The binder covered a mostly helical face of a Saccharospirillaceae sulfurtransferase, where a patch of phenylalanine, leucine and proline lies among polar and charged side chains. All structures and changes in binding were computed from modelled interfaces, and none was measured.

Target sequence: MSLTTDHQGFLLDAQHWTDDWAGATAGALGLPWQELDQQLVAALRQFYFTFDLSPPMRPLVKHIKTEFGPDIGNSIWLMHRYGESPARALALLAGLPKPKNCL

Starting binder, a 90-residue minibinder: NKSEKDKELEEIKKMSPAEQIPYLVFLSAKDIKRLIAKNNGKSLKEKLKNLIKAQAKKIKKLEKKGDEKVIKRAKKQKKLLLSTYKAVDN

Predicted structure:
Amino acid sequence: MSLTTDHQGFLLDAQHWTDDWAGATAGALGLPWQELDQQLVAALRQFYFTFDLSPPMRPLVKHIKTEFGPDIGNSIWLMHRYGESPARALALLAGLPKPKNCL
Amino acid sequence: NKSEKDKELEEIKKMSPAEQIPYLVFLSAKDIKRLIAKNNGKSLKEKLKNLIKAQAKKIKKLEKKGDEKVIKRAKKQKKLLLSTYKAVDN
């Protein structure tokens, strides 16, 4: 399935996102794609459509903590799973725009 | 603790209303009032009101389609927006 992304891999239109595209993208980027990751991506997409932006790291962590608890809703766990920028990685999988102050 | 909170509030003050809201929904009413003390917060209040209205409509649609986890999340988000709106309005 071919969806249009920018030069950094971010999906150009969040409305075109699918679970299949996200799974393929996770595979291509070497990112985990278990049920937990799918739940996190769904929560981020719901955040985006509520607040009209991709969550930067601090709001991201707080929203994950609220929804999933402090064991994964913290920077250390998220960085261990998704790398140096969990906000960027999850936005990539969720088909959302690049978060602000992301490298 | 207190110094780190002050730094966070200063960073948030530099953002647009749209960018501020995801941070504000997790702040106390006291901290929100400290953040908006120097401006009237009119633009922020209007943005919050529009988001609350949109969220209410989304919840109504979601309740008909029935994913309980999604509905619960949407209601929690609306409650956070309402608490934030009350703090900005006062």
């Amino acid at each position: 399935m071919s969806l249009t992304t920018d030069h950094q891999g971010f999906l150009l239109d969040a409305q075109h996102w699918t679970d299949d595209w996200a799974g393929a993208t996770a595979g291509a980027l070497g990112l985990p794609w278990q049920e937990l990751d799918q739940q996190l991506v769904a929560a981020l997409r719901q955040f985006y459509f509520t607040f009209d932006l991709s969550p930067p790291m601090r709001p991201l962590v707080k929203h994950i903590k609220t929804e999933f608890g402090p064991d994964i809703g913290n920077s250390i766990w998220l960085m261990h799973r998704y790398g140096e920028s969990p906000a960027r990685a999850l936005a990539l999988l969720a088909g959302l725009p690049k978060p602000k102050n992301c490298l | 603790n207190k110094s780190e909170k002050d730094k966070e509030l200063e960073e948030i003050k530099k953002m647009s209303p749209a960018e501020q809201i995801p941070y504000l929904v997790f702040l106390s009413a006291k901290d929100i009032k400290r953040l908006i003390a120097k401006n009237n917060g009119k633009s922020l209040k209007e943005k919050l009101k529009n988001l609350i209205k949109a969220q209410a409509k989304k919840i109504k649609k979601l309740e008909k389609k029935g994913d309980e986890k999604v509905i619960k999340r949407a209601k929690k988000q609306k409650k956070l927006l309402l608490s934030t709106y009350k703090a900005v309005d006062n």

Binder helix 2 lay over the target's Phe47, Phe51, Leu53 and Pro59. Helix 4 met target residues Phe49, Thr50 and Asp52, while helix 5 ran past target Gln46, Thr50, Phe51 and Glu67. Each design was made from, and compared with, the reference: the best binder up to that point, initially the starting one. Below, residues belong to the binder unless marked as the target's.

## Design 1

Ile21→Leu + Ala74→Leu changed a helix 2 residue resting on target Phe51 and a helix 5 residue grazing target Gln46. The predicted hold on the target was far looser than the reference's. Both leucines packed against those same partners, but Lys47 lost target Asp52 and Gln55 lost target Thr50. The new shapes may have displaced helix 4.

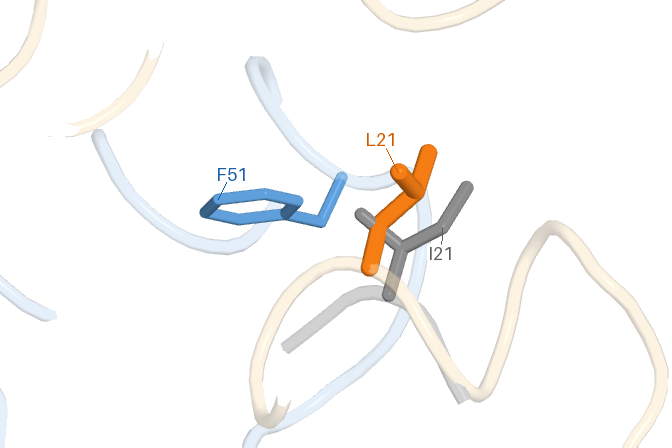
Ile21→Leu beside target Phe51, with the old side chain gray, the new one orange and target residues blue. Each close-up shows one of several predicted models, with close polar atoms joined by dashes; only those that persist from model to model count as bonds in the text.

## Design 2

Lys58→Met + Gln77→Val replaced two hydrogen-bonding residues: Lys58 (helix 4) bonded to the target's Phe49 backbone, and Gln77 (helix 5) to target Thr50 while also touching target Phe51. Predicted binding weakened sharply, and the binder could not be placed reliably. Neither new side chain can donate a hydrogen bond, a plausible cause.

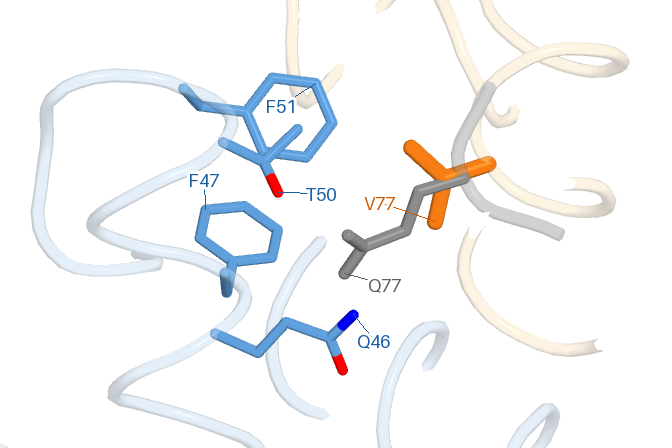
Gln77→Val with target Gln46, Phe47, Thr50 and Phe51.

## Design 3

Glu19 (helix 2) formed a salt bridge with target Lys100, and the backbone of Val70 (helix 5) hydrogen-bonded to target Gln46. Introducing Glu19→Tyr + Val70→Glu greatly lowered predicted affinity. The pose became uncertain. Tyrosine cannot supply the charge pairing, though either mutation could have been responsible.

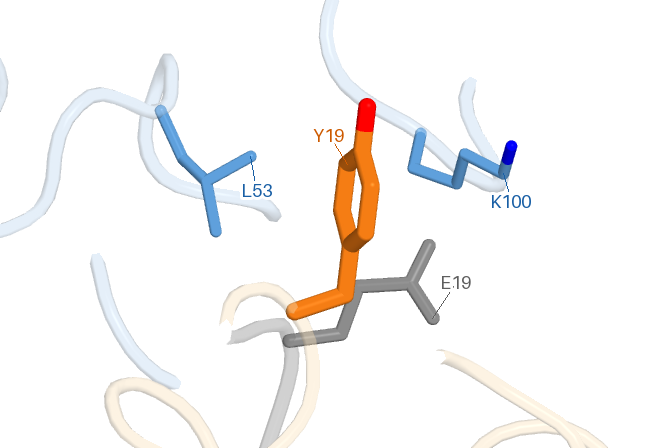
Glu19→Tyr with target Leu53 and Lys100.

## Design 4

Leu51→Ala + Ser83→Leu altered a helix 4 residue that only brushed target Thr50 and Asp52, and a helix 5 residue without lasting target contact. The modelled grip was much looser, with no dependable placement. The contacts do not explain this; the binder's own packing may have suffered.

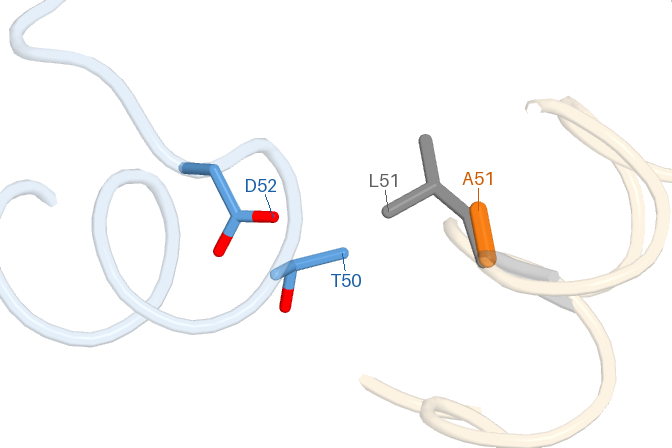
Leu51→Ala overlaid on the reference pose, near target Thr50 and Asp52.

## Design 5

Phe26→Met + Lys58→Glu + Arg73→Ile touched three helices. Phe26 (helix 2) lay against target Lys62 and His63, and Lys58 bonded to the target's Phe49 backbone. Arg73 (helix 5) contacted target Ala43, hydrogen-bonded to target Gln46 and paired with target Glu67. Computed binding weakened greatly, leaving no trustworthy pose. Losing an aromatic ring and two positively charged donors together probably removed too much.

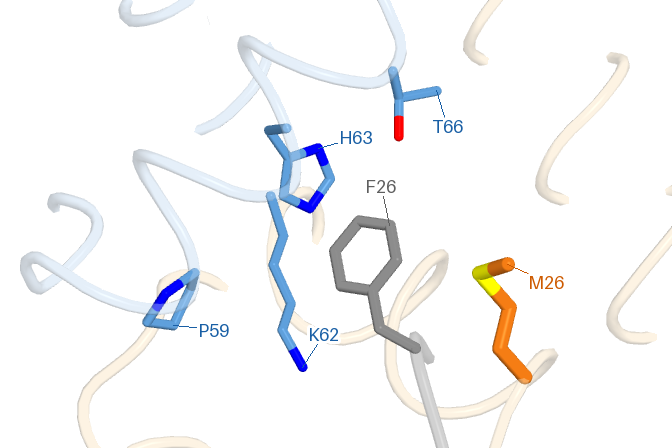
Phe26→Met overlaid on the reference pose, near target Pro59, Lys62, His63 and Thr66.

## Design 6

Phe26→Met + Arg73→Phe + Gln77→Glu again removed the ring beside target His63 and the arginine linking target Gln46 and Glu67, along with the amide bonded to target Thr50. Predicted affinity fell steeply, and the binder's position was unresolved. Phenylalanine offers bulk without arginine's polar bonds, which may have contributed.

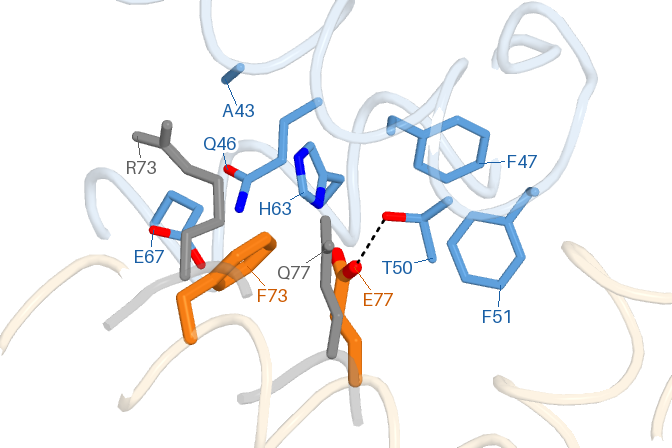
Arg73→Phe + Gln77→Glu with target Gln46, Thr50, Phe51 and Glu67.

## Design 7

Lys76→Asn shortened a helix 5 side chain that touched target Thr66 and formed a salt bridge with target Glu67. The predicted hold stayed about as it was, and the mutation was not carried forward. Asn76 made no persistent target contact, so this bridge seemed dispensable, perhaps because Arg73 also paired with target Glu67.

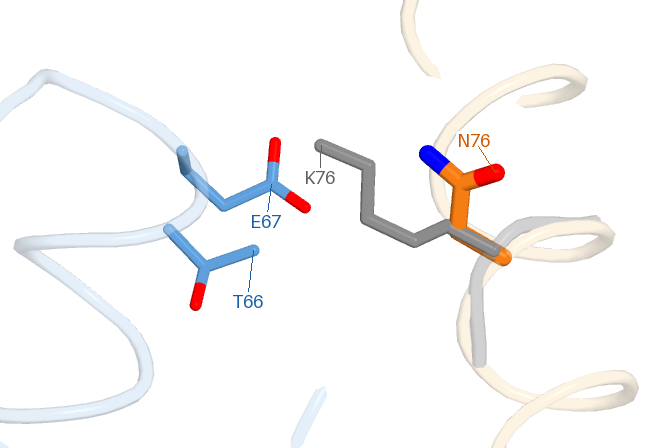
Lys76→Asn with target Thr66 and Glu67.

## Design 8

Asp6→Glu + Glu19→Lys + Gln55→Lys changed a helix 1 residue with no regular target contact, the partner of target Lys100, and a helix 4 residue hydrogen-bonded to target Thr50. Modelled binding weakened markedly, and no reliable pose emerged. Repulsion between Lys19 and target Lys100 is one possible reason, and disruption of the Gln55 bond another.

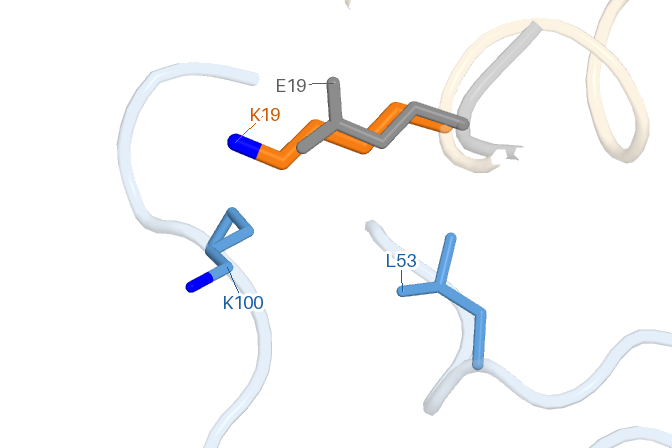
Glu19→Lys with target Leu53 and Lys100.

## Design 9

Lys58 reached the target through a hydrogen bond to the backbone of its Phe49. Introducing Lys58→Arg raised predicted affinity, and this design became the reference. Arg58 kept the bond and also packed against target Phe49. Its broad, flat guanidinium group probably suited a site offering both a backbone carbonyl and a surface to lean on.

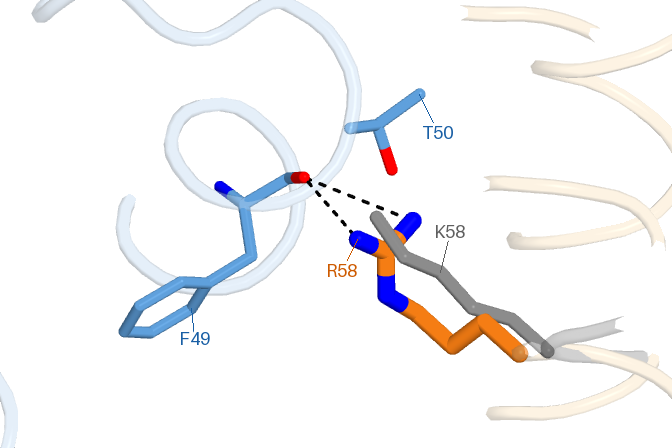
Lys58→Arg with target Phe49 and Thr50.

## Design 10

Lys47→Met removed the charge from a helix 4 residue that formed a salt bridge with target Asp52. The computed hold was far looser, and the binder lacked a clear placement. Since methionine is similar in length and nothing else was mutated, the positive charge probably mattered in this reference.

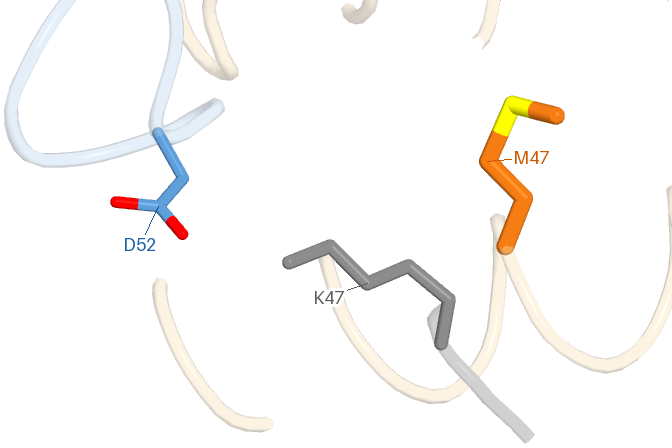
Lys47→Met overlaid on the reference pose, near target Asp52.

## Design 11

Tyr23→Pro + Arg73→Ser + Lys76→Gln replaced a helix 2 ring lying on target Pro56 and Pro59, plus both partners of target Glu67. Predicted binding was much weaker, with no credible pose. Proline may have distorted the helix, and neither replacement on helix 5 could form a salt bridge.

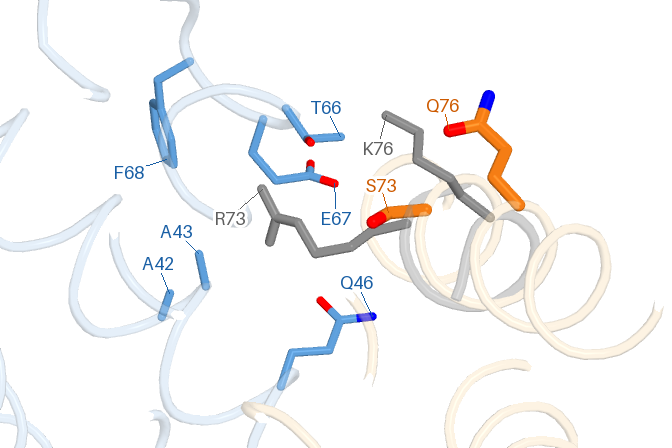
Arg73→Ser + Lys76→Gln overlaid on the reference pose, near target Gln46, Thr66 and Glu67.

## Design 12

Glu19 paired with target Lys100, Arg58 engaged target Phe49, and Lys76 paired with target Glu67. Introducing Glu19→Arg + Arg58→Gly + Lys76→Arg lowered expected affinity substantially. Arg76 preserved its bridge, but Arg19 touched target Lys100 without pairing, and Gly58 lost contact. Those two losses were the likelier causes.

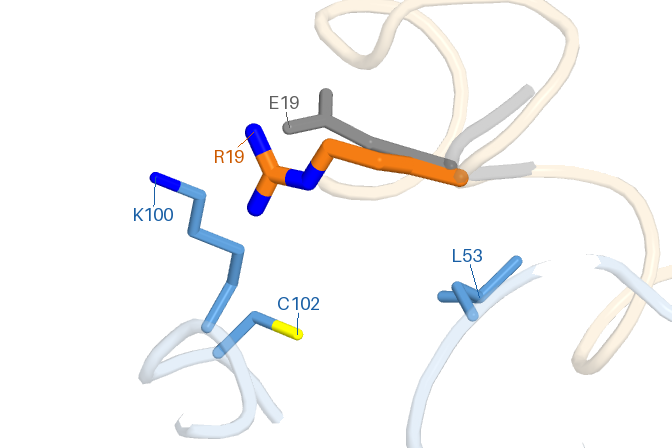
Glu19→Arg with target Leu53, Lys100 and Cys102.

## Design 13

Ala18→Lys + Phe26→Tyr changed two helix 2 residues, one just reaching target Leu53 and the other lying against target Lys62 and His63. The predicted hold tightened, making this the new reference.

Lys18 packed against target Asp52 and Leu53, bonding to both the backbone and the charged side chain of that aspartate. Tyr26 kept the old ring's contacts. Elsewhere, Pro22 gained target Phe51 and Lys76 regained target Thr66, while Arg58 and Gln77 lost some packing. Lysine's bonds offer a plausible explanation, although neither mutation was tested alone.

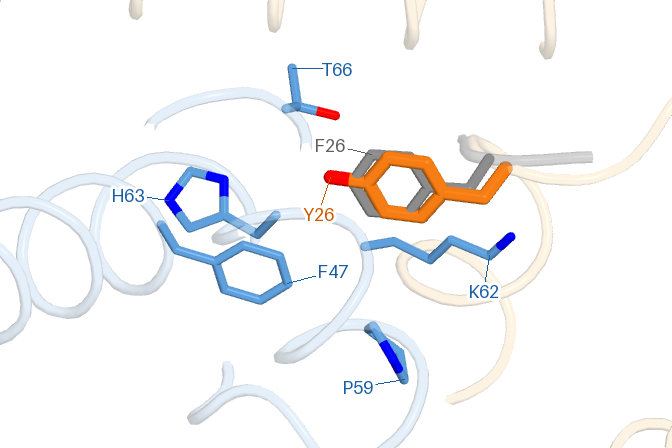
Phe26→Tyr with target Pro59, Lys62 and His63.

## Design 14

Met15→His + Tyr23→Trp replaced a loop residue touching target Asn101 and the tyrosine against target Pro56, Pro59 and Leu103, which also hydrogen-bonded to that leucine's backbone. Computed binding weakened severely, and the pose was uncertain. Tryptophan may have been too large for the site, but histidine could also have been responsible.

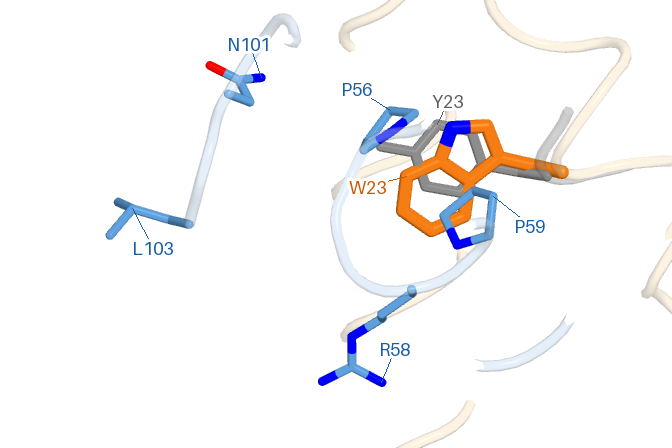
Tyr23→Trp with target Pro56, Pro59, Asn101 and Leu103.

## Design 15

Glu8 (helix 1) touched the target's Arg58 and formed a salt bridge with it, while Lys13 (helix 1) and Ser43 (helix 4) had no sustained target contact. Introducing Glu8→Trp + Lys13→Ala + Ser43→Ala raised predicted affinity, and all three entered the reference. Trp8 packed against target Arg58, possibly gaining a cation–π interaction in place of the bridge. The alanines made no lasting contact but may have stabilized their helices, so the credit cannot be assigned.

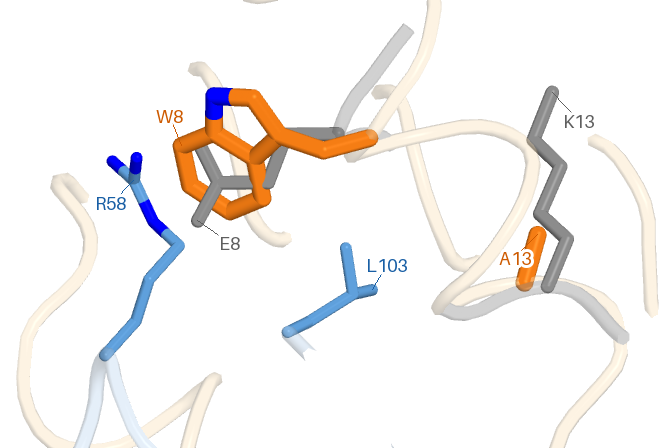
Glu8→Trp + Lys13→Ala with target Arg58 and Leu103.

## Design 16

Lys18→Tyr + Glu19→His + Tyr23→Ser altered helix 2, where Lys18 bonded to target Asp52, Glu19 now rested on target Leu53, and Tyr23 covered target Pro56, Pro59 and Leu103. The modelled hold loosened greatly, with no settled placement. Removing both a charge pair and a large ring probably undermined this helix's fit.

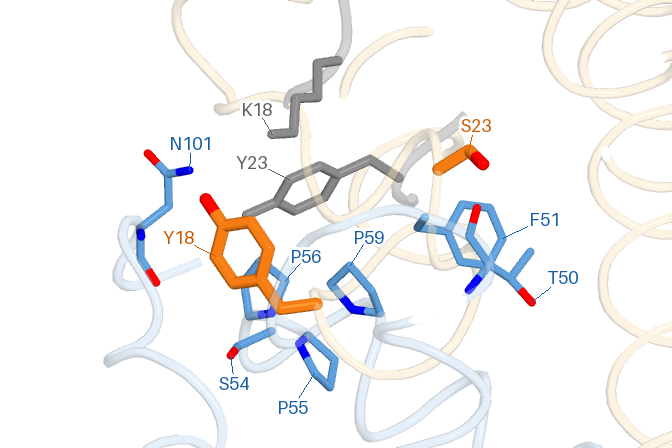
Lys18→Tyr + Tyr23→Ser overlaid on the reference pose, near target Phe51, Pro56 and Pro59.

## Design 17

Tyr23→Ile + Arg58→Trp replaced the ring over the target's prolines and the donor to its Phe49 backbone. Predicted binding weakened drastically, and the binder could not be positioned with confidence. Isoleucine lacks a flat face, and tryptophan may have been unable to reproduce arginine's hydrogen bond.

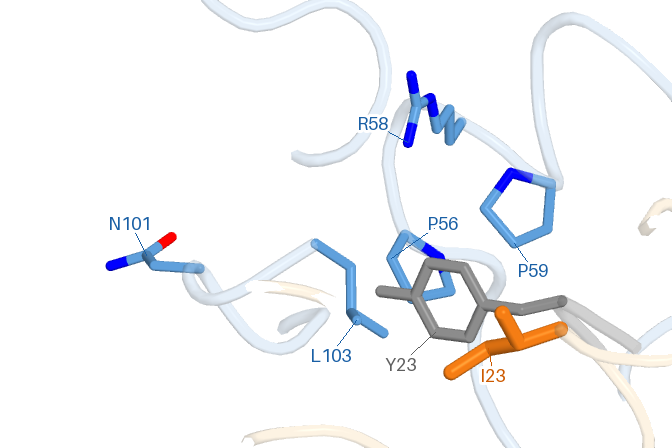
Tyr23→Ile with target Pro56, Pro59 and Leu103.

## Design 18

On helix 5, the Val70 backbone bonded to target Gln46, Ala74 grazed that residue, and Lys76 met target Thr66 and Glu67. Introducing Val70→Asn + Ala74→Thr + Lys76→Gln lowered predicted affinity.

Asn70 and Thr74 only skimmed the target, and Gln76 kept just its contact with target Thr66. Both hydrogen bonds to target Gln46 vanished, as did those from Gln77 to target Thr50 and the Leu81 packing against target Phe51. New contacts, including a Tyr26 hydrogen bond to target His63, did not compensate. A shifted helix 5 seems a likelier cause than the lost bridge, given Design 7.

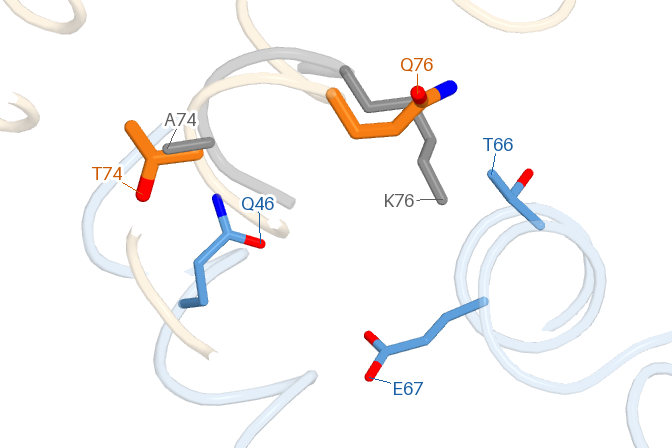
Ala74→Thr + Lys76→Gln with target Gln46, Thr66 and Glu67.

## Final design

Design 15 was the best overall, with a confidently modelled interface and far stronger predicted binding than the start. It carried Glu8→Trp + Lys13→Ala + Ala18→Lys + Phe26→Tyr + Ser43→Ala + Lys58→Arg.

Final sequence: NKSEKDKWLEEIAKMSPKEQIPYLVYLSAKDIKRLIAKNNGKALKEKLKNLIKAQAKRIKKLEKKGDEKVIKRAKKQKKLLLSTYKAVDN

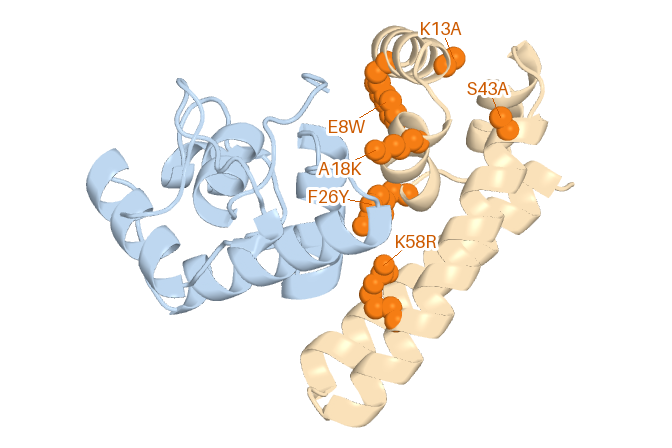
The final complex, with the target pale blue, the binder pale orange and side chains differing from the start as orange spheres.

## What the target wants

The predictions favored nonpolar cover for the target's Phe47, Phe51, Leu53 and proline patch, supplied by Ile21, Pro22, Tyr23, Val25 and Leu81. Aromatic rings suited the edges: Tyr26 against target Lys62 and His63, and Trp8 against target Arg58.

Around that patch, they favored long polar side chains: Arg58 for the target's Phe49 backbone, Lys18 for target Asp52, Gln55 and Gln77 for target Thr50, and Arg73 for target Gln46 and Glu67. Lys47 also seemed worth keeping, although its bridge was absent from the final model, whereas Lys76 tolerated asparagine.

The predictions argued against uncharging Lys47, replacing Glu19, Tyr23 or Arg73, putting anything tried other than lysine or arginine at position 58, and enlarging Ala74. Apart from the Lys47 result, these cautions came from combined mutations and are less certain for any one position.